Q: What surface of the target does the binder cover, and what are the starting sequences?

A: An 81-residue minibinder lies across several strands and their connecting loops on a PilZ domain-containing protein. Every structure and binding outcome here is a computed prediction, with no laboratory measurement behind it.

Target: MGPCQYGTLKTISRGGMRFNDSFVSRELKFSLGIEKPSGRLYVSFPVSNSMVDYEEYYEIDQASFDLFHRDLDAAEAFVTECRRRERDDLLIVQPGTNRGTAI

Starting binder: MIEEMAEHLPQVSEVTGEFLIATIEFEEAMEAGDLKKAKKALKRMKEALKEAEEAAKEEPWRMKHNVEIMRKMYKEAKKQV

Predicted starting complex, target first:
């Protein structure tokens, strides 16, 4: 597993990154990973509010985490619900006042 | 505006975070009339933008759009000095 989050850098900054991708789907534009130090597993994807692009992170359980690695159709269905703002109860970081839209 | 950018720091890549921090420093320096600090911040914005452009080559699906935003922000900041 590559811990590389964004771009060419594999090393993380001091003390480790909070969100650590373990899987990336370029075609479906989502990531799976692990939040440190909580150990929460997540699905994430980029959003934009025209001022900044950032990631939204949705907590998932271990069964879903394992499933989404091997079943991209299941992952896509879940990510689609998240992009439609149907799973806001699972957000790890609450949306701000100018919430971005999935890109 | 500065608060809104800082709000998203936990949700961005390291290189995007460096760009946003430099942008905040630029805006604070300009507000204070400290052109020396503003130019230093502008240089840091440019350096982070170059790193973001390299990241976009490897992960265009998540960085290409962000790089376009960062380029616009850098151009606007550069005009002010």
């Amino acid at each position: 597993m590559g811990p590389c989050q964004y771009g060419t850098l594999k090393t993380i900054s001091r003390g480790g990154m909070r969100f650590n991708d373990s899987f990336v789907s370029r075609e479906l534009k989502f990531s799976l990973g692990i939040e440190k130090p909580s150990g929460r597993l997540y699905v994430s994807f980029p959003v934009s509010n025209s001022m900044v692009d950032y990631e939204e992170y949705y907590e998932i359980d271990q069964a879903s985490f394992d499933l989404f690695h091997r079943d991209l159709d299941a992952a896509e269905a879940f990510v689609t619900e998240c992009r439609r703002r149907e799973r806001d109860d699972l957000l790890i970081v609450q949306p701000g006042t100018n919430r971005g839209t999935a890109i | 505006m500065i608060e809104e950018m800082a709000e998203h720091l936990p949700q961005v890549s390291e290189v995007t975070g460096e760009f946003l921090i430099a942008t905040i420093e630029f805006e604070e320096a300009m507000e204070a009339g400290d052109l020396k600090k503003a130019k230093k911040a502008l240089k840091r914005m440019k350096e982070a933008l170059k790193e973001a452009e390299e990241a976009a080559k490897e992960e265009p699906w998540r960085m290409k759009h962000n790089v376009e935003i960062m380029r616009k922000m850098y151009k606007e900041a550069k005009k002010q000095v």

Q: Each variant is compared with the incumbent, the best design so far. Would the binder replacement N66H help or hurt?

A: It is predicted to hurt badly. Binder N66, in helix 4, rests against target D53 and forms a backbone hydrogen bond with it. With histidine, the binder has no reliable placement, perhaps because the ring needs more room.

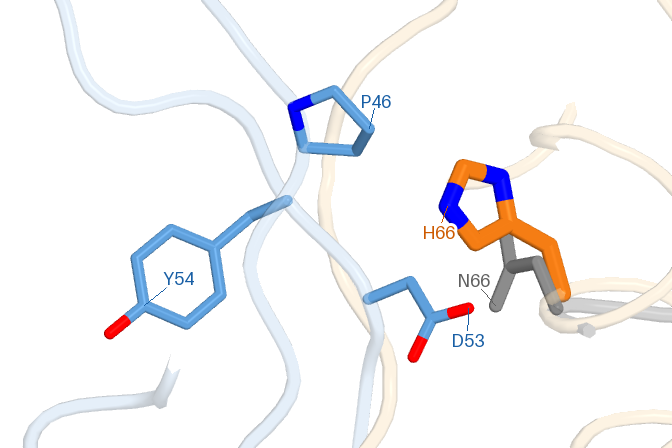
N66H overlaid on the earlier pose near target P46, D53 and Y54, with the old side chain gray, the new one orange and target residues blue. Each close-up shows one of several predicted models, with close polar atoms joined by dashes; the text goes by what most predictions agree on, which may be fewer bonds.

Q: Is S13A neutral for binding?

A: No, it is predicted to be detrimental. Neither residue at this loop position keeps a target contact. Binder E58 and H65 gain hydrogen bonds to target R26 and S48, so the contacts don't explain the loss.

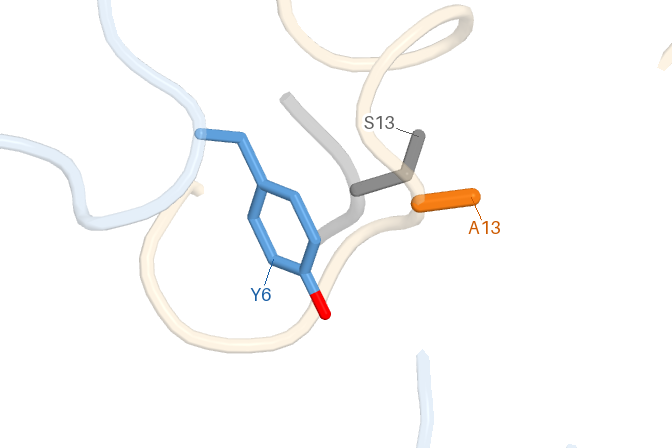
S13A beside target Y6.

Q: Is N66Y expected to keep, gain or lose binding?

A: It is likely to lose a great deal. Again the fit against target D53 gives way to an uncertain placement. Two different rings failing here suggests a tight space.

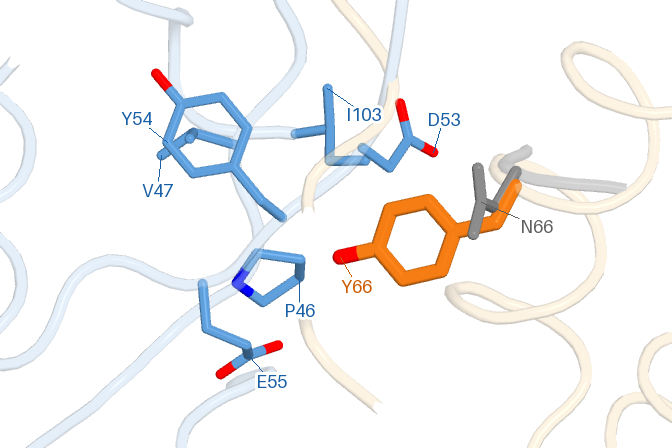
N66Y overlaid on the earlier pose near target D53, Y54 and E55.

Q: Would E4D+E59R help or hurt?

A: Hurt, by a wide predicted margin. In helix 1, binder E4 touches target M51 and N98, hydrogen bonding to the latter. The shorter aspartate keeps M51 but trades N98 for a bond to target N49. Loop position 59 has no lasting contact either way, and the effects can't be separated.

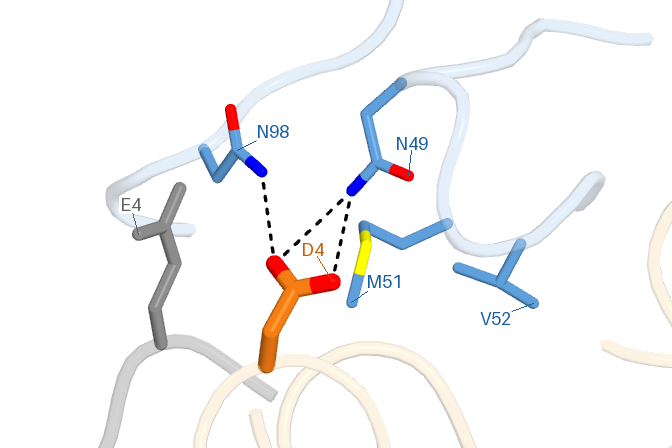
E4D with target N49, M51 and N98.

Q: Is R62E+I69M a neutral change?

A: No, it is computed to be very harmful, leaving no dependable binding pose. Binder R62, in a loop, forms salt bridges with target D21 and E55 and a hydrogen bond to S31, while I69 in helix 4 only grazes the target's S48–D53 stretch. Putting a negative charge among acids is the likelier cause.

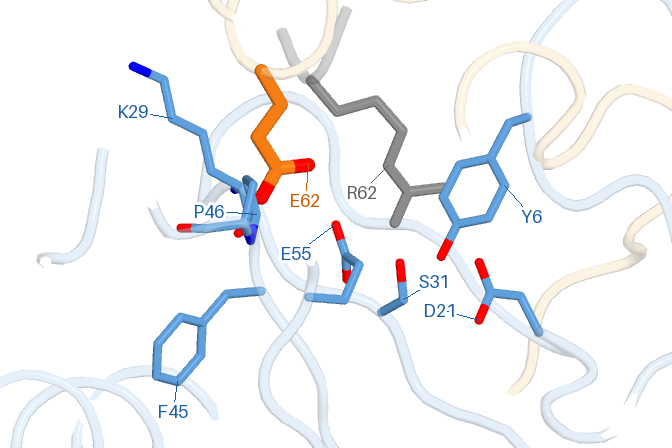
R62E overlaid on the earlier pose near target D21, S31 and E55.

Q: Should P10E keep, gain or lose binding?

A: It is likely to gain. The loop proline only brushes target R18 and F19, whereas glutamate forms a salt bridge with R18, a charge pairing that plausibly explains the improvement. Binder I21 also meets target L9, though binder H65 leaves target I103. This variant becomes the incumbent.

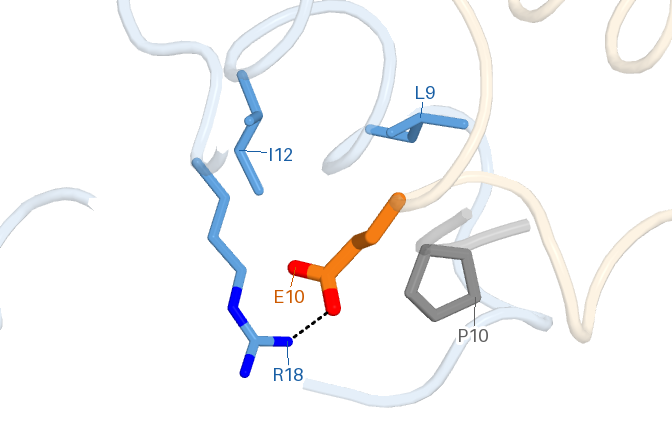
P10E with target L9, I12 and R18.

Q: Would I24M help or hurt?

A: It is predicted to hurt considerably. Binder I24, in helix 2, leans on target Y6. Methionine loses that contact and the binder shifts, bringing its M5 against target V52. The branched, less flexible isoleucine may hold this edge better.

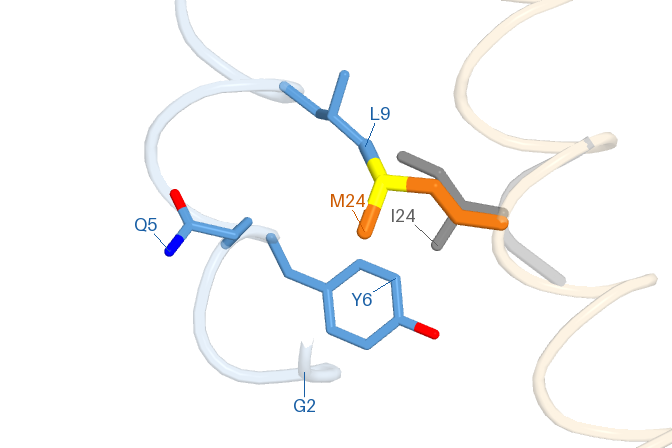
I24M near target Q5, Y6 and L9, with the old binder overlaid on the new pose.

Q: Is E18D+E58K neutral?

A: No, the predicted loss is large, and the binder's placement becomes uncertain. Binder E18, in helix 2, has no regular target contact, and E58, in helix 3, only skims target R26. Lysine might repel that arginine, but such sparse contacts leave the cause open.

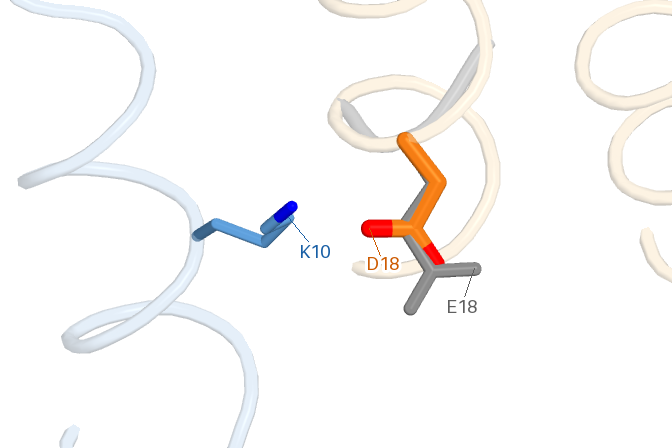
E18D overlaid on the earlier pose beside target K10.

Q: What is expected of M1A+R62E: kept, gained or lost binding?

A: Much is likely to be lost, as no trustworthy pose emerges. In the incumbent, binder M1 touches target M51, while R62 pairs with target D21, bonds to S31 and lies against P46. R62E has now fared badly with two different companions, which implicates the charge reversal without isolating it.

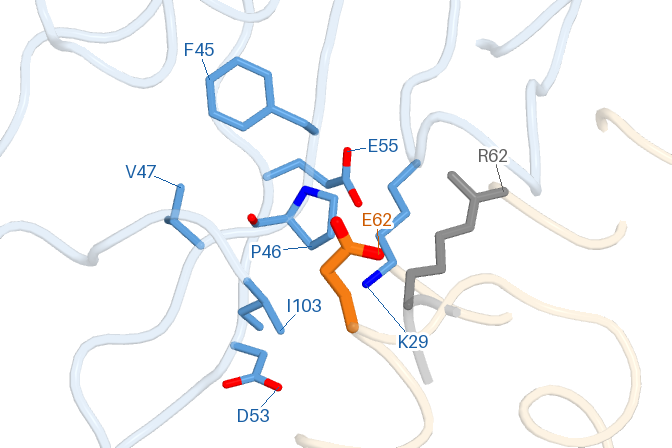
R62E overlaid on the earlier pose near target P46, D53 and E55.

Q: Would K37R+M73W help or hurt?

A: It is predicted to help. Position 37, in helix 3, stays clear of the target. In helix 4, M73 has no stable contact, but tryptophan, whose ring NH is a donor, hydrogen bonds to the backbone of target M51. Binder L20 and H65 also regain target V52 and I103. The tryptophan is the more plausible contributor, though untested alone. Both replacements join the incumbent.

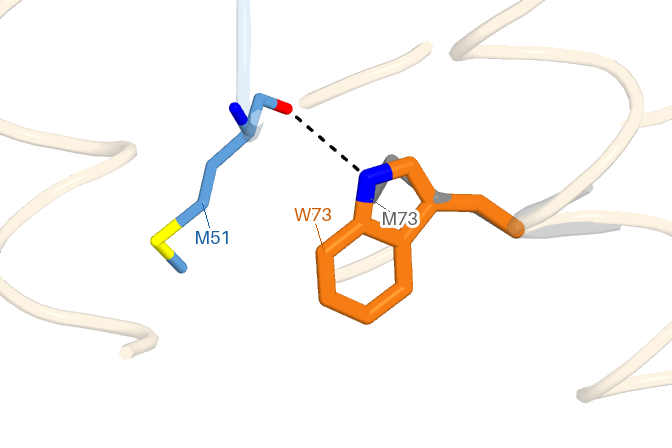
M73W beside target M51.

Q: Is Q11I+I24W neutral?

A: No, it is modelled as severely detrimental, with no clear pose. Binder Q11, in a loop, nestles against target Y54, Y57 and V93, and bonds to the backbone of E55 through both its own backbone and its side chain. Isoleucine lacks that side-chain amide, and tryptophan adds bulk where I24 meets target Y6. Either could be responsible.

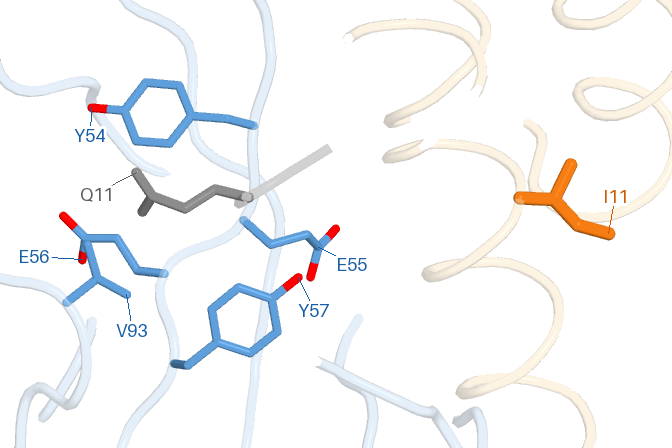
Q11I overlaid on the earlier pose near target Y54, E55, Y57 and V93.

Q: Is A6L+E10T likely to keep, gain or lose binding?

A: Likely to lose it heavily, with the placement left in doubt. Binder A6, in helix 1, has no persistent target contact, while E10 supplies the salt bridge to target R18. Uncharged threonine cannot replace that, although the larger leucine may also matter.

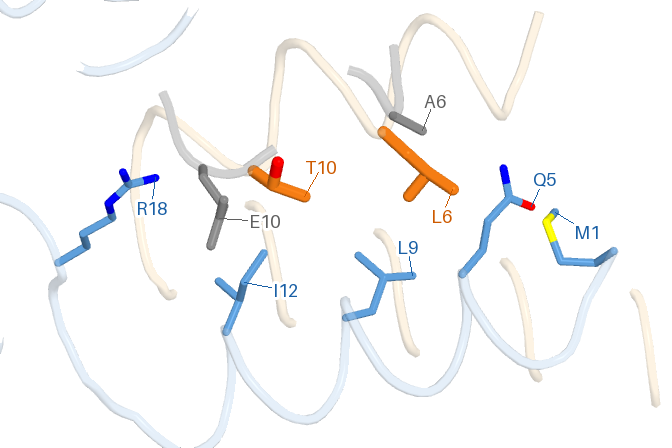
A6L+E10T with target M1, L9, I12 and R18.

Q: Would I2A+E28D help or hurt?

A: Neither, really, in the prediction. Binder I2 in helix 1 and E28 in helix 2 touch target M1 and Y6 respectively, and the shorter residues let go of both. Binder W73 settles against target M51, while R62 leaves target P46. The lost contacts look dispensable, but the incumbent stays.

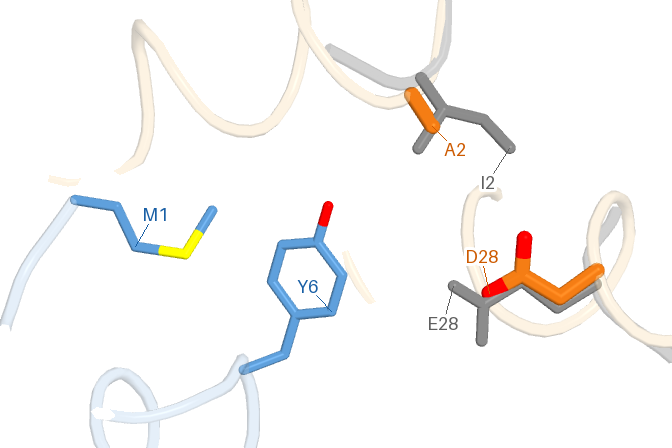
I2A+E28D with target M1 and Y6.

Q: Is M5F+E54K neutral?

A: No, it is predicted to be beneficial. In helix 1, M5 has no consistent contact, whereas phenylalanine lies against target V52, and binder W73 now rests on target M51. Position 54, in helix 3, has no lasting contact either way. Better covering of this hydrophobic loop is a reasonable explanation, though the lysine may contribute. Both are carried into the incumbent.

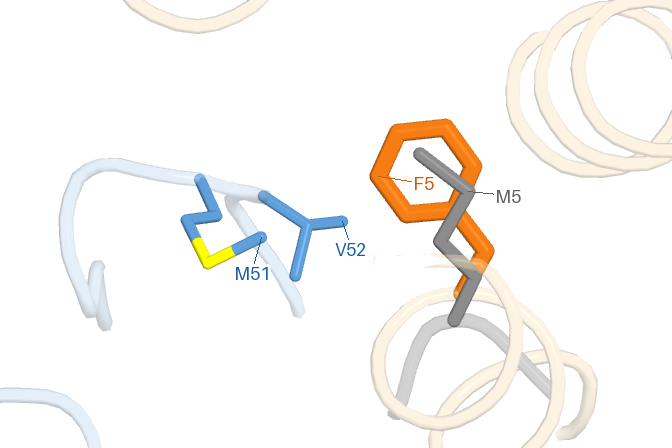
M5F with target M51 and V52.

Q: Should L9D+E10D keep, gain or lose binding?

A: A large loss is likely. Binder L9, in a loop, has no firm target contact, while aspartate there reaches target K10. D10 retains the salt bridge to target R18, and binder N66 and I69 add contacts. None of this explains the result; losing leucine might unsettle the binder's own fold.

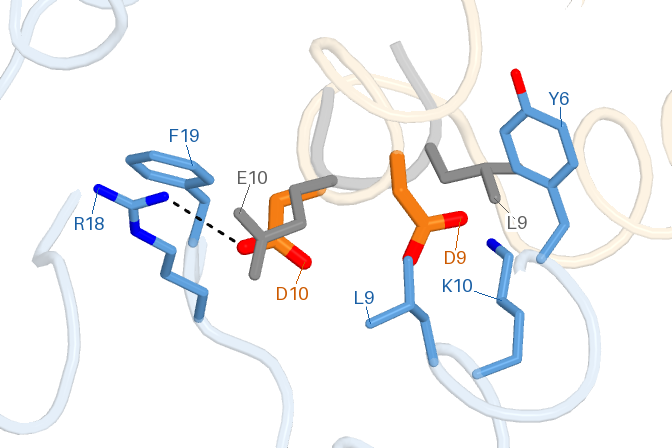
L9D+E10D with target K10, R18 and F19.

Q: Would H8Y+I69R help or hurt?

A: It is expected to hurt greatly. Binder H8, in helix 1, covers target V52 and Y54. Tyrosine keeps Y54 but exchanges V52 for V93, Q94 and P95. Where I69 touches target S50, arginine meets M51 and V52, bonds to the M51 backbone and forms a salt bridge with D53. These contacts belong to a different pose, so the larger side chains may not fit the incumbent's.

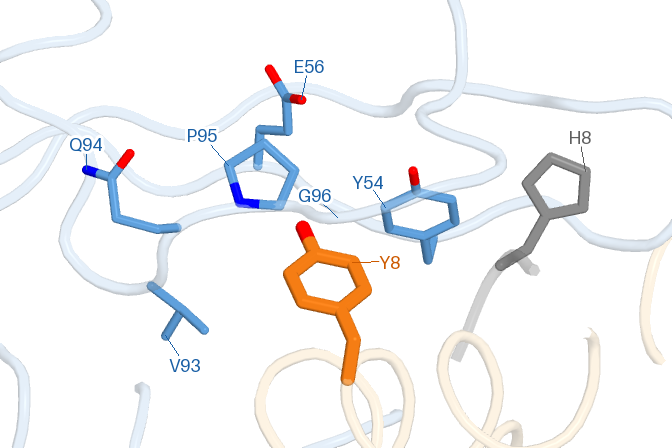
H8Y near target Y54, V93, Q94 and P95, with the old binder overlaid on the new pose.

Q: Is E7L+N66L neutral?

A: No, predicted binding falls sharply and the pose is unresolved. Binder E7, in helix 1, only grazes target G96, while N66 sits against target D53. Leucine is closer to asparagine in size than the rings are, hinting that polarity matters too, though E7L clouds that inference.

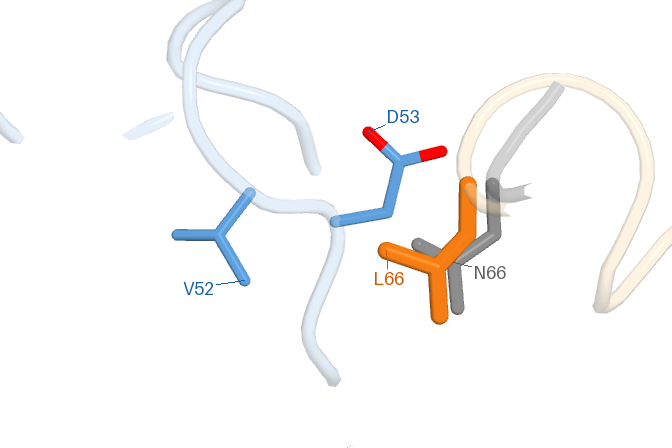
N66L overlaid on the earlier pose near target V52 and D53.

Q: Is S13G+E14L expected to keep, gain or lose binding?

A: To lose it, substantially. Binder position 13 still has no stable contact. At the start of helix 2, E14 brushes target M17, and leucine engages both target S13 and M17. Binder E59 and R62 gain salt bridges, but E4, W61 and H65 lose target N49, F30 and I103 respectively. Since alanine at 13 also fares worse, the serine may help shape the binder's loop.

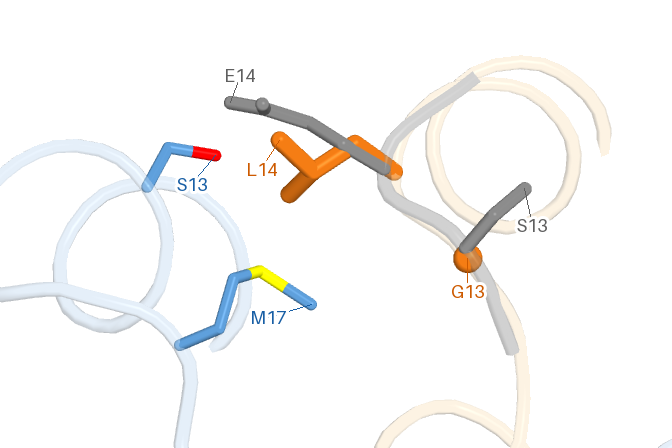
S13G+E14L with target S13 and M17.

Q: Would L9F+E14R help or hurt?

A: The prediction is that it hurts markedly. Binder F9 gains contact with target L9 and I12, and R14 presses on target M17. Binder R62 and N66 add polar contacts, but L20 loses target V52, and W61 loses target R26 and F30. Added bulk at this edge may pull the binder off better contacts elsewhere.

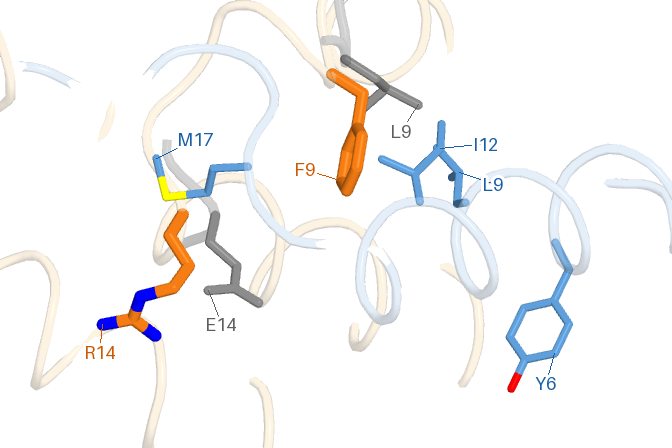
L9F+E14R with target L9, I12 and M17.

Q: Which design is best overall?

A: The one carrying M5F+P10E+K37R+E54K+M73W. It is predicted to bind far better than the starting design, and its interface is modelled with confidence.

Final binder: MIEEFAEHLEQVSEVTGEFLIATIEFEEAMEAGDLKRAKKALKRMKEALKEAEKAAKEEPWRMKHNVEIMRKWYKEAKKQV

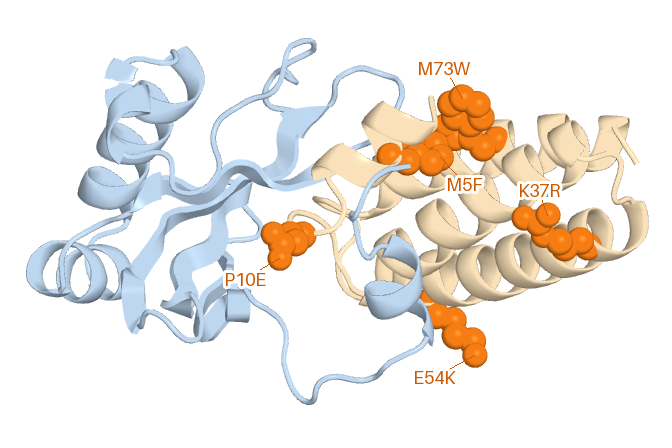
The final complex, with the target pale blue, the binder pale orange and side chains that differ from the start as orange spheres.

Q: What does this target want from a binder?

A: The predictions favor hydrophobic and aromatic cover for target M51, V52 and Y54, supplied by binder F5, H8, V12, L20 and W73. They favor polar partners nearby: glutamine at 11 for the target's E55 backbone, and asparagine at 66, beside H65, for target D53. On the flanks, they favor an acid at 10 facing target R18 and arginine at 62 facing target D21. Binder W61 spans target V24, R26, K29, F30 and P46, though it is never varied.

The clearest things to avoid are rings at binder position 66, methionine at 24 and alanine at 13. Paired replacements also argue against an acid at 62, a hydrophobic residue at 11, and disturbing L9 or E14. Extra contacts alone are a poor guide, since several variants that add them are predicted to bind much worse.